Biochemist: What does the starting design look like against the bacterial large ribosomal subunit protein bL21? These are the two sequences.

Target: MYAIIETGGKQIKVEEGQSIFVEKVDAADGENVTFDKVLVVGGGETKVGAPYVDGASVTAKVEKQGRQKKINVFKYKPKKNYKRKQGHRQPYTKLTVESIKA

Starting minibinder, 82 residues: SNEDAIIRLILKTRNALGSDRKIDRFARENRREFLRMVRTYPRRDVRLMLRAYRQILRGTKSPRMKKLARKWIRIIKKRLGQ

Structural biologist: All the structures and binding changes here are computed, not measured. The binder meets the target with helices 1 and 3. On helix 1, I7 rests against target V40 and L11 against target I4. Binder E3 hydrogen-bonds to target Y2 and T46, R14 to the backbone of target P51, and N15 to target Q11. On helix 3, L48 lies against target T46, while A52 and Q55 meet target V48, with Q55 also bonding to its backbone.

Biochemist: That is our parent sequence until a round improves on it. Does the I7V+L11F+R14M variant, with all its swaps in helix 1, bind the target more tightly?

Structural biologist: No, it is predicted to bind far less tightly. The variant cannot be placed reliably, so only the old contacts offer clues. Valine shortens the reach toward target V40, phenylalanine may crowd target I4, and methionine cannot donate arginine's hydrogen bond to target P51. Any of them could contribute.

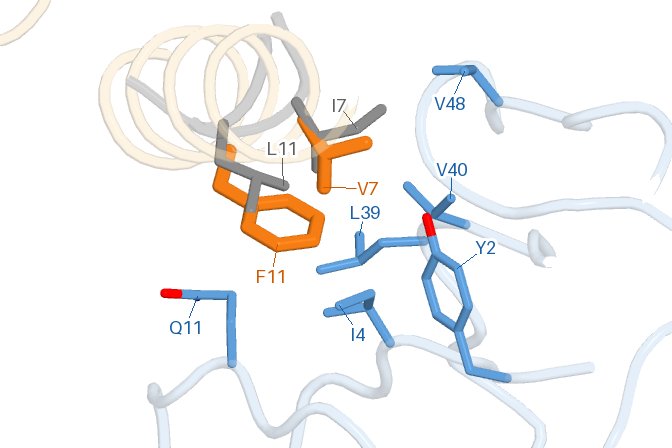
L11F and I7V near target I4, L39 and V40, with old side chains gray, new ones orange and target residues blue. Throughout, dashed lines are the polar contacts of just the one model drawn; some don't hold up in repeat predictions, and the text doesn't count them.

Biochemist: Is E3L+L11Y favourable or unfavourable for binding?

Structural biologist: Unfavourable, by prediction, and no dependable binding arrangement emerges. Leucine cannot make the hydrogen bonds that E3 offers target Y2 and T46, while tyrosine brings a large ring and a hydroxyl to a greasy contact with target I4. The two effects cannot be separated here.

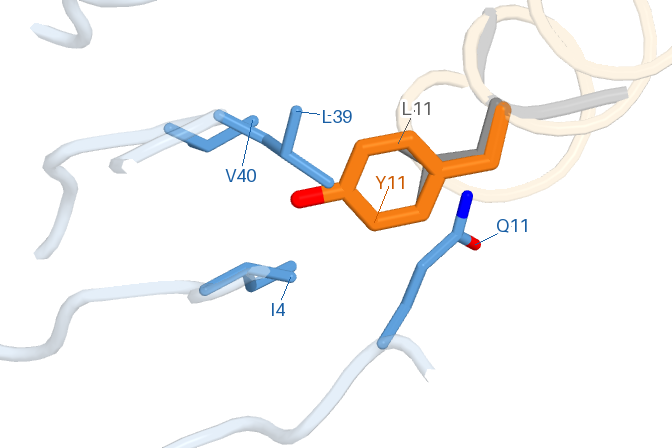
L11Y laid onto the earlier design's pose, beside target I4, Q11, L39 and V40.

Biochemist: Would E3F alone bind the target less well than the parent sequence?

Structural biologist: Yes, less well in the model, with its placement uncertain. A phenyl ring might seem a reasonable partner for target Y2, but it cannot accept hydrogen bonds from hydroxyl groups as glutamate does. I infer that this end of helix 1 benefits from polar contact.

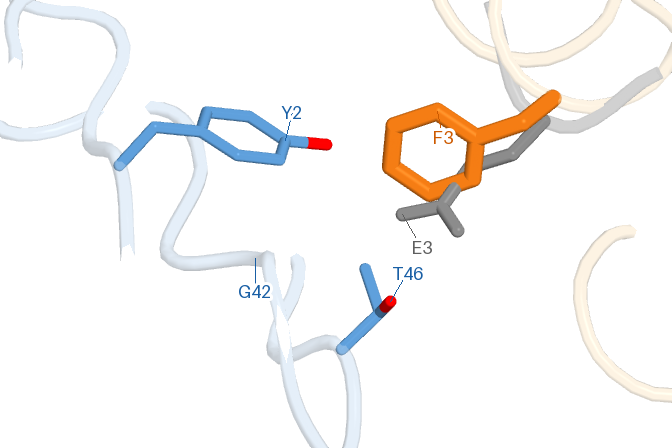
E3F superimposed on the earlier design's pose, with target Y2, G42 and T46.

Biochemist: What's the likely effect of N15T, farther along that helix?

Structural biologist: Likely no real change in predicted binding, so the parent sequence stays. Asparagine hydrogen-bonds to target Q11, whereas the shorter threonine only grazes it. That bond seems to add little, perhaps because water can satisfy the same groups about as well.

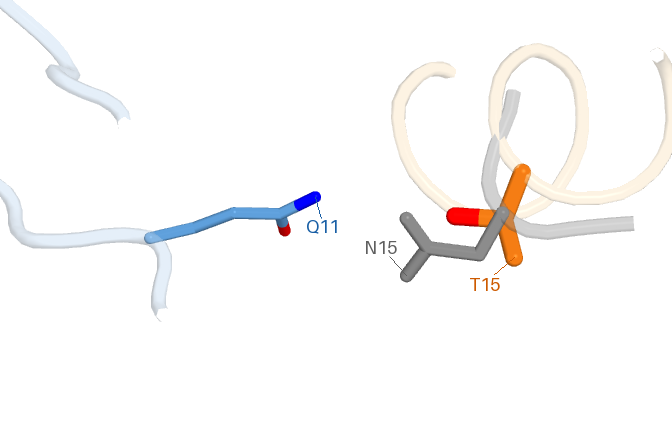
N15T beside target Q11.

Biochemist: Can you tell me whether L11S improves or worsens binding?

Structural biologist: It worsens predicted binding, and the complex is no longer well defined. Leucine covers target I4, a hydrophobic residue on a strand. Serine is small and polar and would probably leave it poorly covered. Because this swap comes alone, it points directly to position 11.

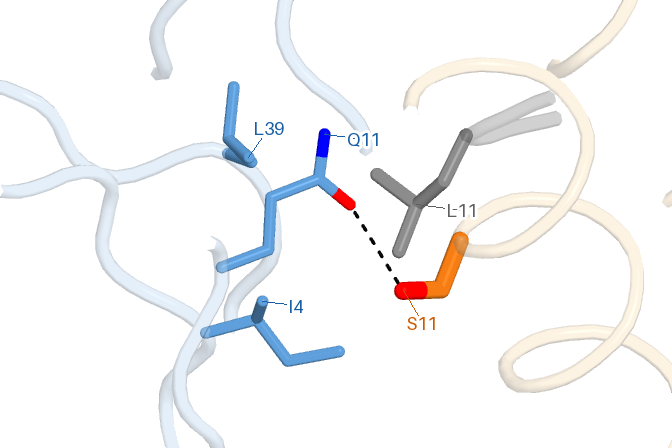
L11S with target I4, Q11 and L39.

Biochemist: Does E3N+L11N+R14V bind more tightly than the parent sequence does?

Structural biologist: No, the prediction is much weaker binding, without a trustworthy pose. N3 has less reach toward target Y2 and T46, N11 puts an amide beside hydrophobic target I4, and the V14 side chain cannot bond to target P51. A polar residue at 11 is suspect after the previous round, though the others may share the cost.

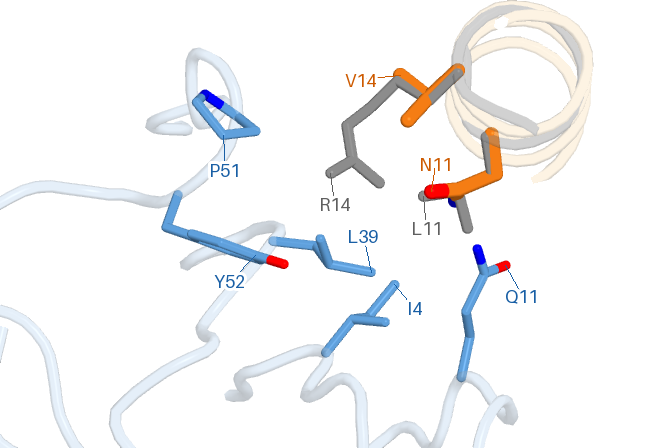
L11N and R14V overlaid on the earlier design's pose, near target I4, L39 and P51.

Biochemist: Moving to helix 3, is R44K+R51D favourable or unfavourable?

Structural biologist: Favourable in the prediction, and it becomes the parent sequence. The swapped residues' own contacts don't explain why: position 44 has no lasting contact with either side chain, and position 51 only brushes target T46 before and after.

Elsewhere, binder I10 now meets target V48, R14 reaches target L39, and Q55 bonds to the backbone of target T46, while E3 loses its bond to T46. The binder may settle a little differently, but neither swap can be credited alone.

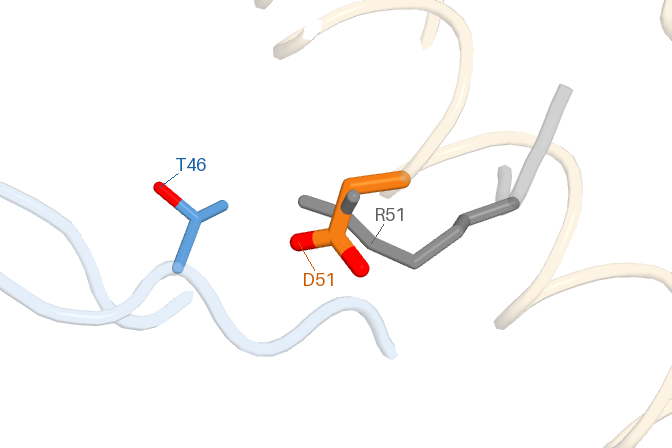
R51D next to target T46.

Biochemist: Would D4N+L48F+D51L bind less well than this new parent sequence?

Structural biologist: Yes, far less well according to the model, which finds no convincing fit. In the parent sequence, D4 on helix 1 skims target K13, while L48 rests on target T46 and D51 just reaches it. The swaps remove negative charge, including some near that lysine, and add hydrophobic bulk around a small polar residue. Either change could be responsible.

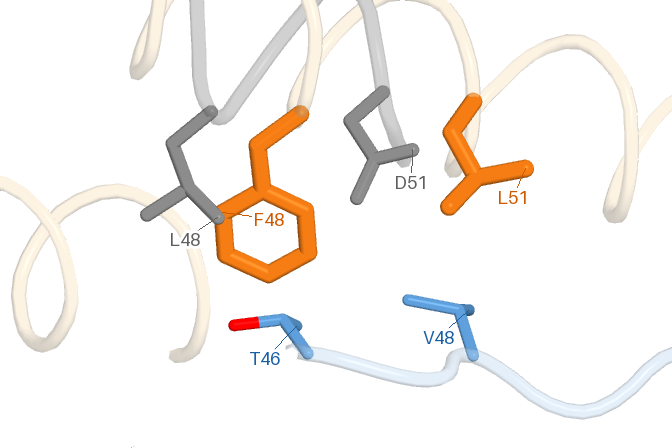
L48F and D51L with target T46 and V48.

Biochemist: What's the likely effect of E3P+L17F, at opposite ends of helix 1?

Structural biologist: Likely a loss in binding, as computed. E3 bonds to target Y2, but proline makes no lasting contact. At 17, leucine and phenylalanine both lie against target A50, so the ring finds no new partner. Binder I7 gains contact with target V40, evidently without making up the difference. Losing glutamate fits the E3F result, although L17F could also matter.

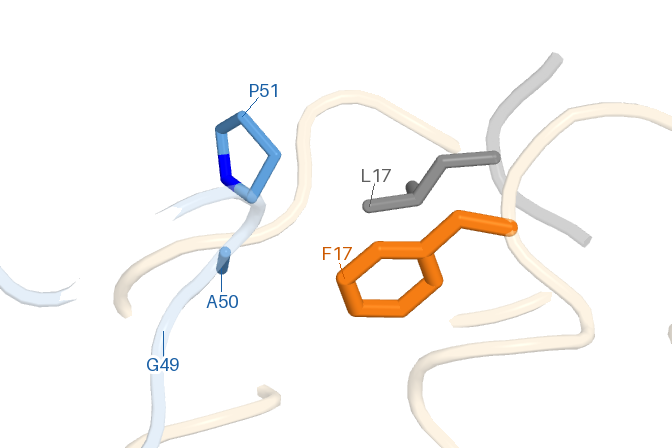
L17F beside target G49, A50 and P51.

Biochemist: Does L11Q+N15T improve or worsen binding?

Structural biologist: It greatly worsens predicted binding and leaves the pose unresolved. L11 now contacts both I4 and L39 of the target, and glutamine's amide is a poor match for those hydrocarbons. N15T alters the partner of target Q11 but looks neutral on the starting design, so I suspect L11Q, though this round doesn't isolate it.

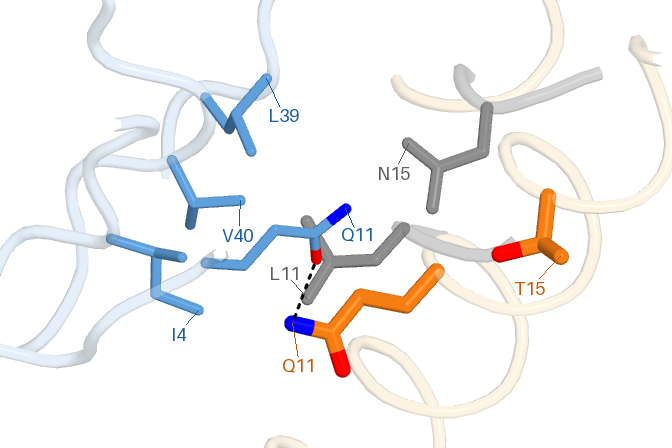
L11Q and N15T near target I4, Q11, L39 and V40.

Biochemist: Does D51R+A52L+P63K bind more tightly than the parent sequence?

Structural biologist: Yes, far more tightly by prediction, and all three swaps carry forward. On helix 3, the restored R51 hydrogen-bonds to the backbone of target T46, which aspartate hardly reaches. Arginine is longer and can donate to a carbonyl. A52 only grazes target V48, whereas leucine spreads across target T46, K47 and V48. Position 63, in helix 4, has no persistent target contact either way.

Binder E3 also switches from target Y2 to T46, R14 adds a backbone bond to target G49, and I56 meets target A50. Binder L48 eases away from target T46, and Q55 from target K47. A closer fit along this target loop is plausible, but the gain belongs to the combination.

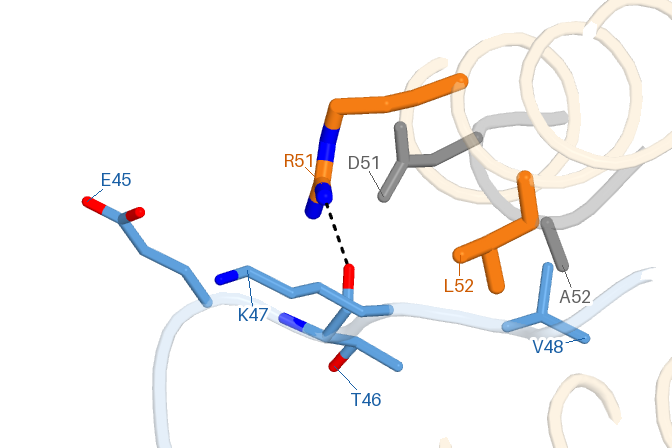
A52L and D51R along target E45, T46, K47 and V48.

Biochemist: Back on helix 1, is R14I favourable or unfavourable?

Structural biologist: It is predicted to be favourable, and it joins the parent sequence. Arginine contacts target L39, V48 and P51 and bonds to the backbones of G49 and P51. Isoleucine gives up those bonds and simply nestles against G49 and P51. Binder L17 gains contact with target P51, while I56 loses target V48 and A50. Burying a flexible, charged side chain has a price, so a compact hydrophobic one may do better despite touching less.

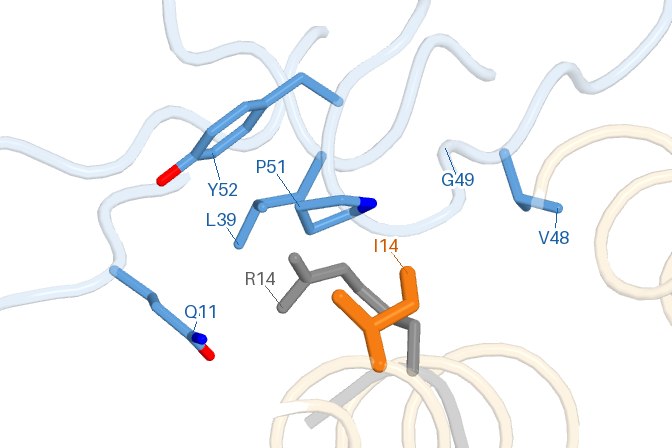
R14I among target L39, V48, G49 and P51.

Biochemist: Would L11F+L17Y bind less well than that parent sequence?

Structural biologist: Yes, the expected binding is far weaker, and the model cannot settle on a placement. L11 fits against target I4 and L39, and L17 against target A50 and P51. Rigid aromatic rings may be too bulky for these spots. Every variant with a ring at 11 has fared worse, although always alongside other swaps.

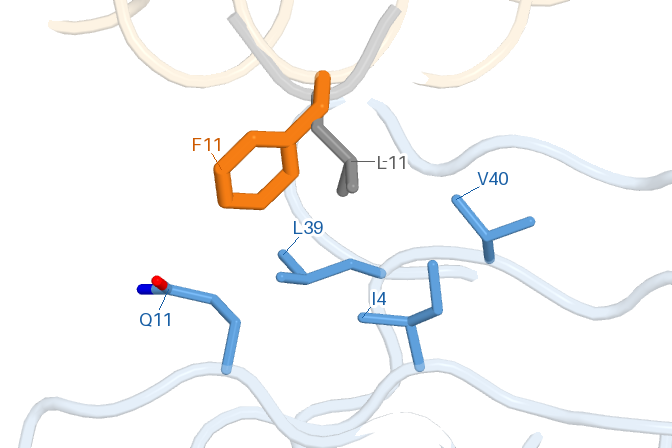
L11F with target I4, Q11, L39 and V40.

Biochemist: What's the likely effect of L48N+R51Y+T60W?

Structural biologist: Likely a large loss in computed binding. N48 drops leucine's faint contact with target T46. Y51 trades arginine's backbone bond to T46 for a hydrogen bond and packing with target E45. In a binder loop, T60 scarcely reaches target A50, while tryptophan covers A50 and P51. Meanwhile binder L17 loses target A50, and I14 shifts from target G49 to V48. The new contacts may come at the expense of better ones.

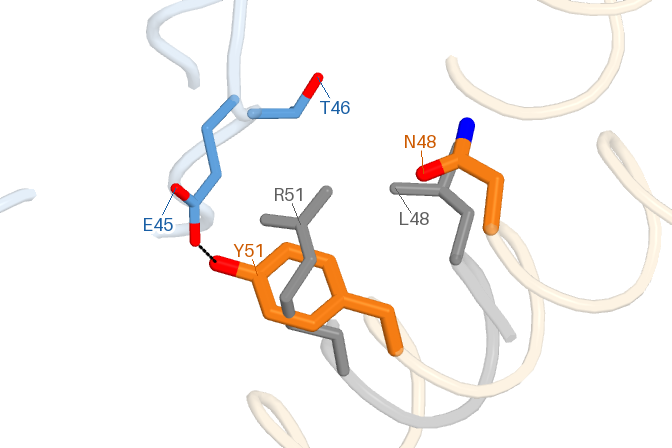
R51Y and L48N beside target E45 and T46.

Biochemist: Can you tell me whether I14N+N15L improves or worsens binding?

Structural biologist: It worsens it in the prediction. N14 recovers the backbone bonds to target G49 and P51 that isoleucine lacks, and L15 leans on target Q11 instead of bonding to it. This fits the idea that hydrophobic contact serves position 14 better than hydrogen bonding, but leucine beside a polar glutamine may cost something too.

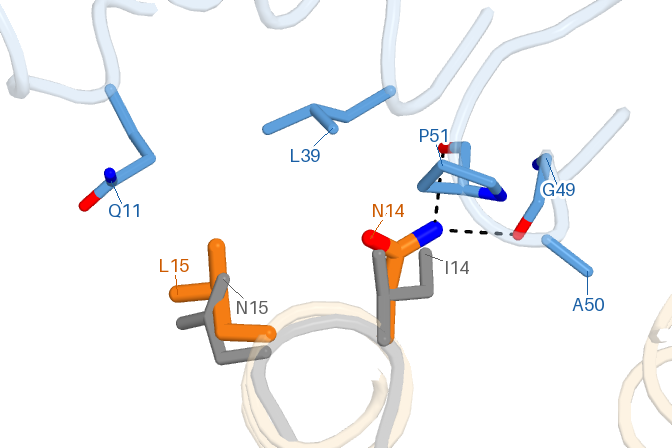
I14N and N15L near target Q11, G49 and P51.

Biochemist: Does L52A, on helix 3, bind more tightly than the parent sequence?

Structural biologist: No, just about as tightly in the model, so leucine stays. Leucine covers target T46 and V48, while alanine only skims V48, and binder R51 loses its backbone bond to T46. In apparent compensation, binder I14 meets target L39, L48 meets target T46, and I56 meets target V48. Leucine is therefore dispensable here, which cautions against crediting it with the earlier large gain.

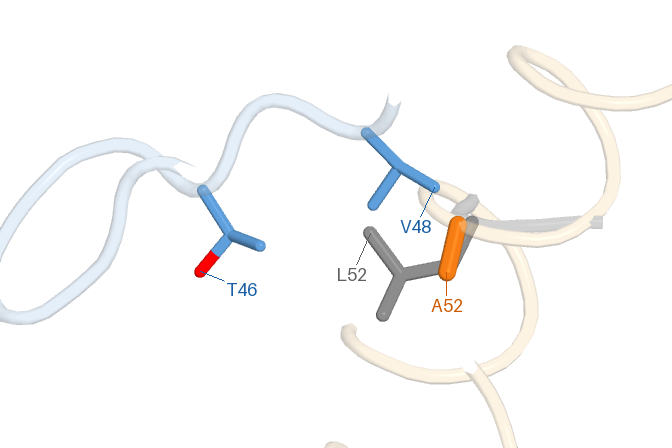
L52A with target T46 and V48.

Biochemist: Which design comes out best overall?

Structural biologist: The one carrying R14I+R44K+A52L+P63K, with position 51 back at its original arginine. It is predicted to bind far better than the starting design, and its interface is modelled with confidence.

Final sequence: SNEDAIIRLILKTINALGSDRKIDRFARENRREFLRMVRTYPRKDVRLMLRLYRQILRGTKSKRMKKLARKWIRIIKKRLGQ

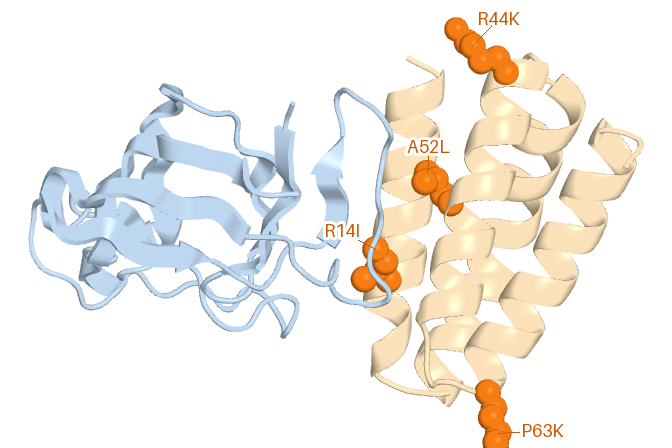
The whole final complex, with the target pale blue, the binder pale orange and side chains that differ from the start as orange spheres.

Biochemist: So what does this target want from a binder?

Structural biologist: The predictions favor an aliphatic face on helix 1: I7 against target V40, I10 against V48, L11 against I4 and L39, I14 against G49 and P51, and L17 against A50 and P51. Single swaps support leucine over serine at 11, isoleucine over arginine at 14, and a hydrogen-bonding glutamate over phenylalanine at 3. Position 15 tolerates threonine.

On helix 3, the favored design uses the long polar side chains of R51 and Q55 to bond with the target backbone around T46 to V48. The R51 bond appears replaceable, and position 52 accepts leucine or alanine.

The predictions argue most consistently against polar residues at 11 and against giving up E3. They also disfavor aromatics at 11, 17, 48, 51 and 60, though that evidence comes only from combined swaps. Around target G49 and P51, they favor compact hydrophobic contact over extra hydrogen bonds.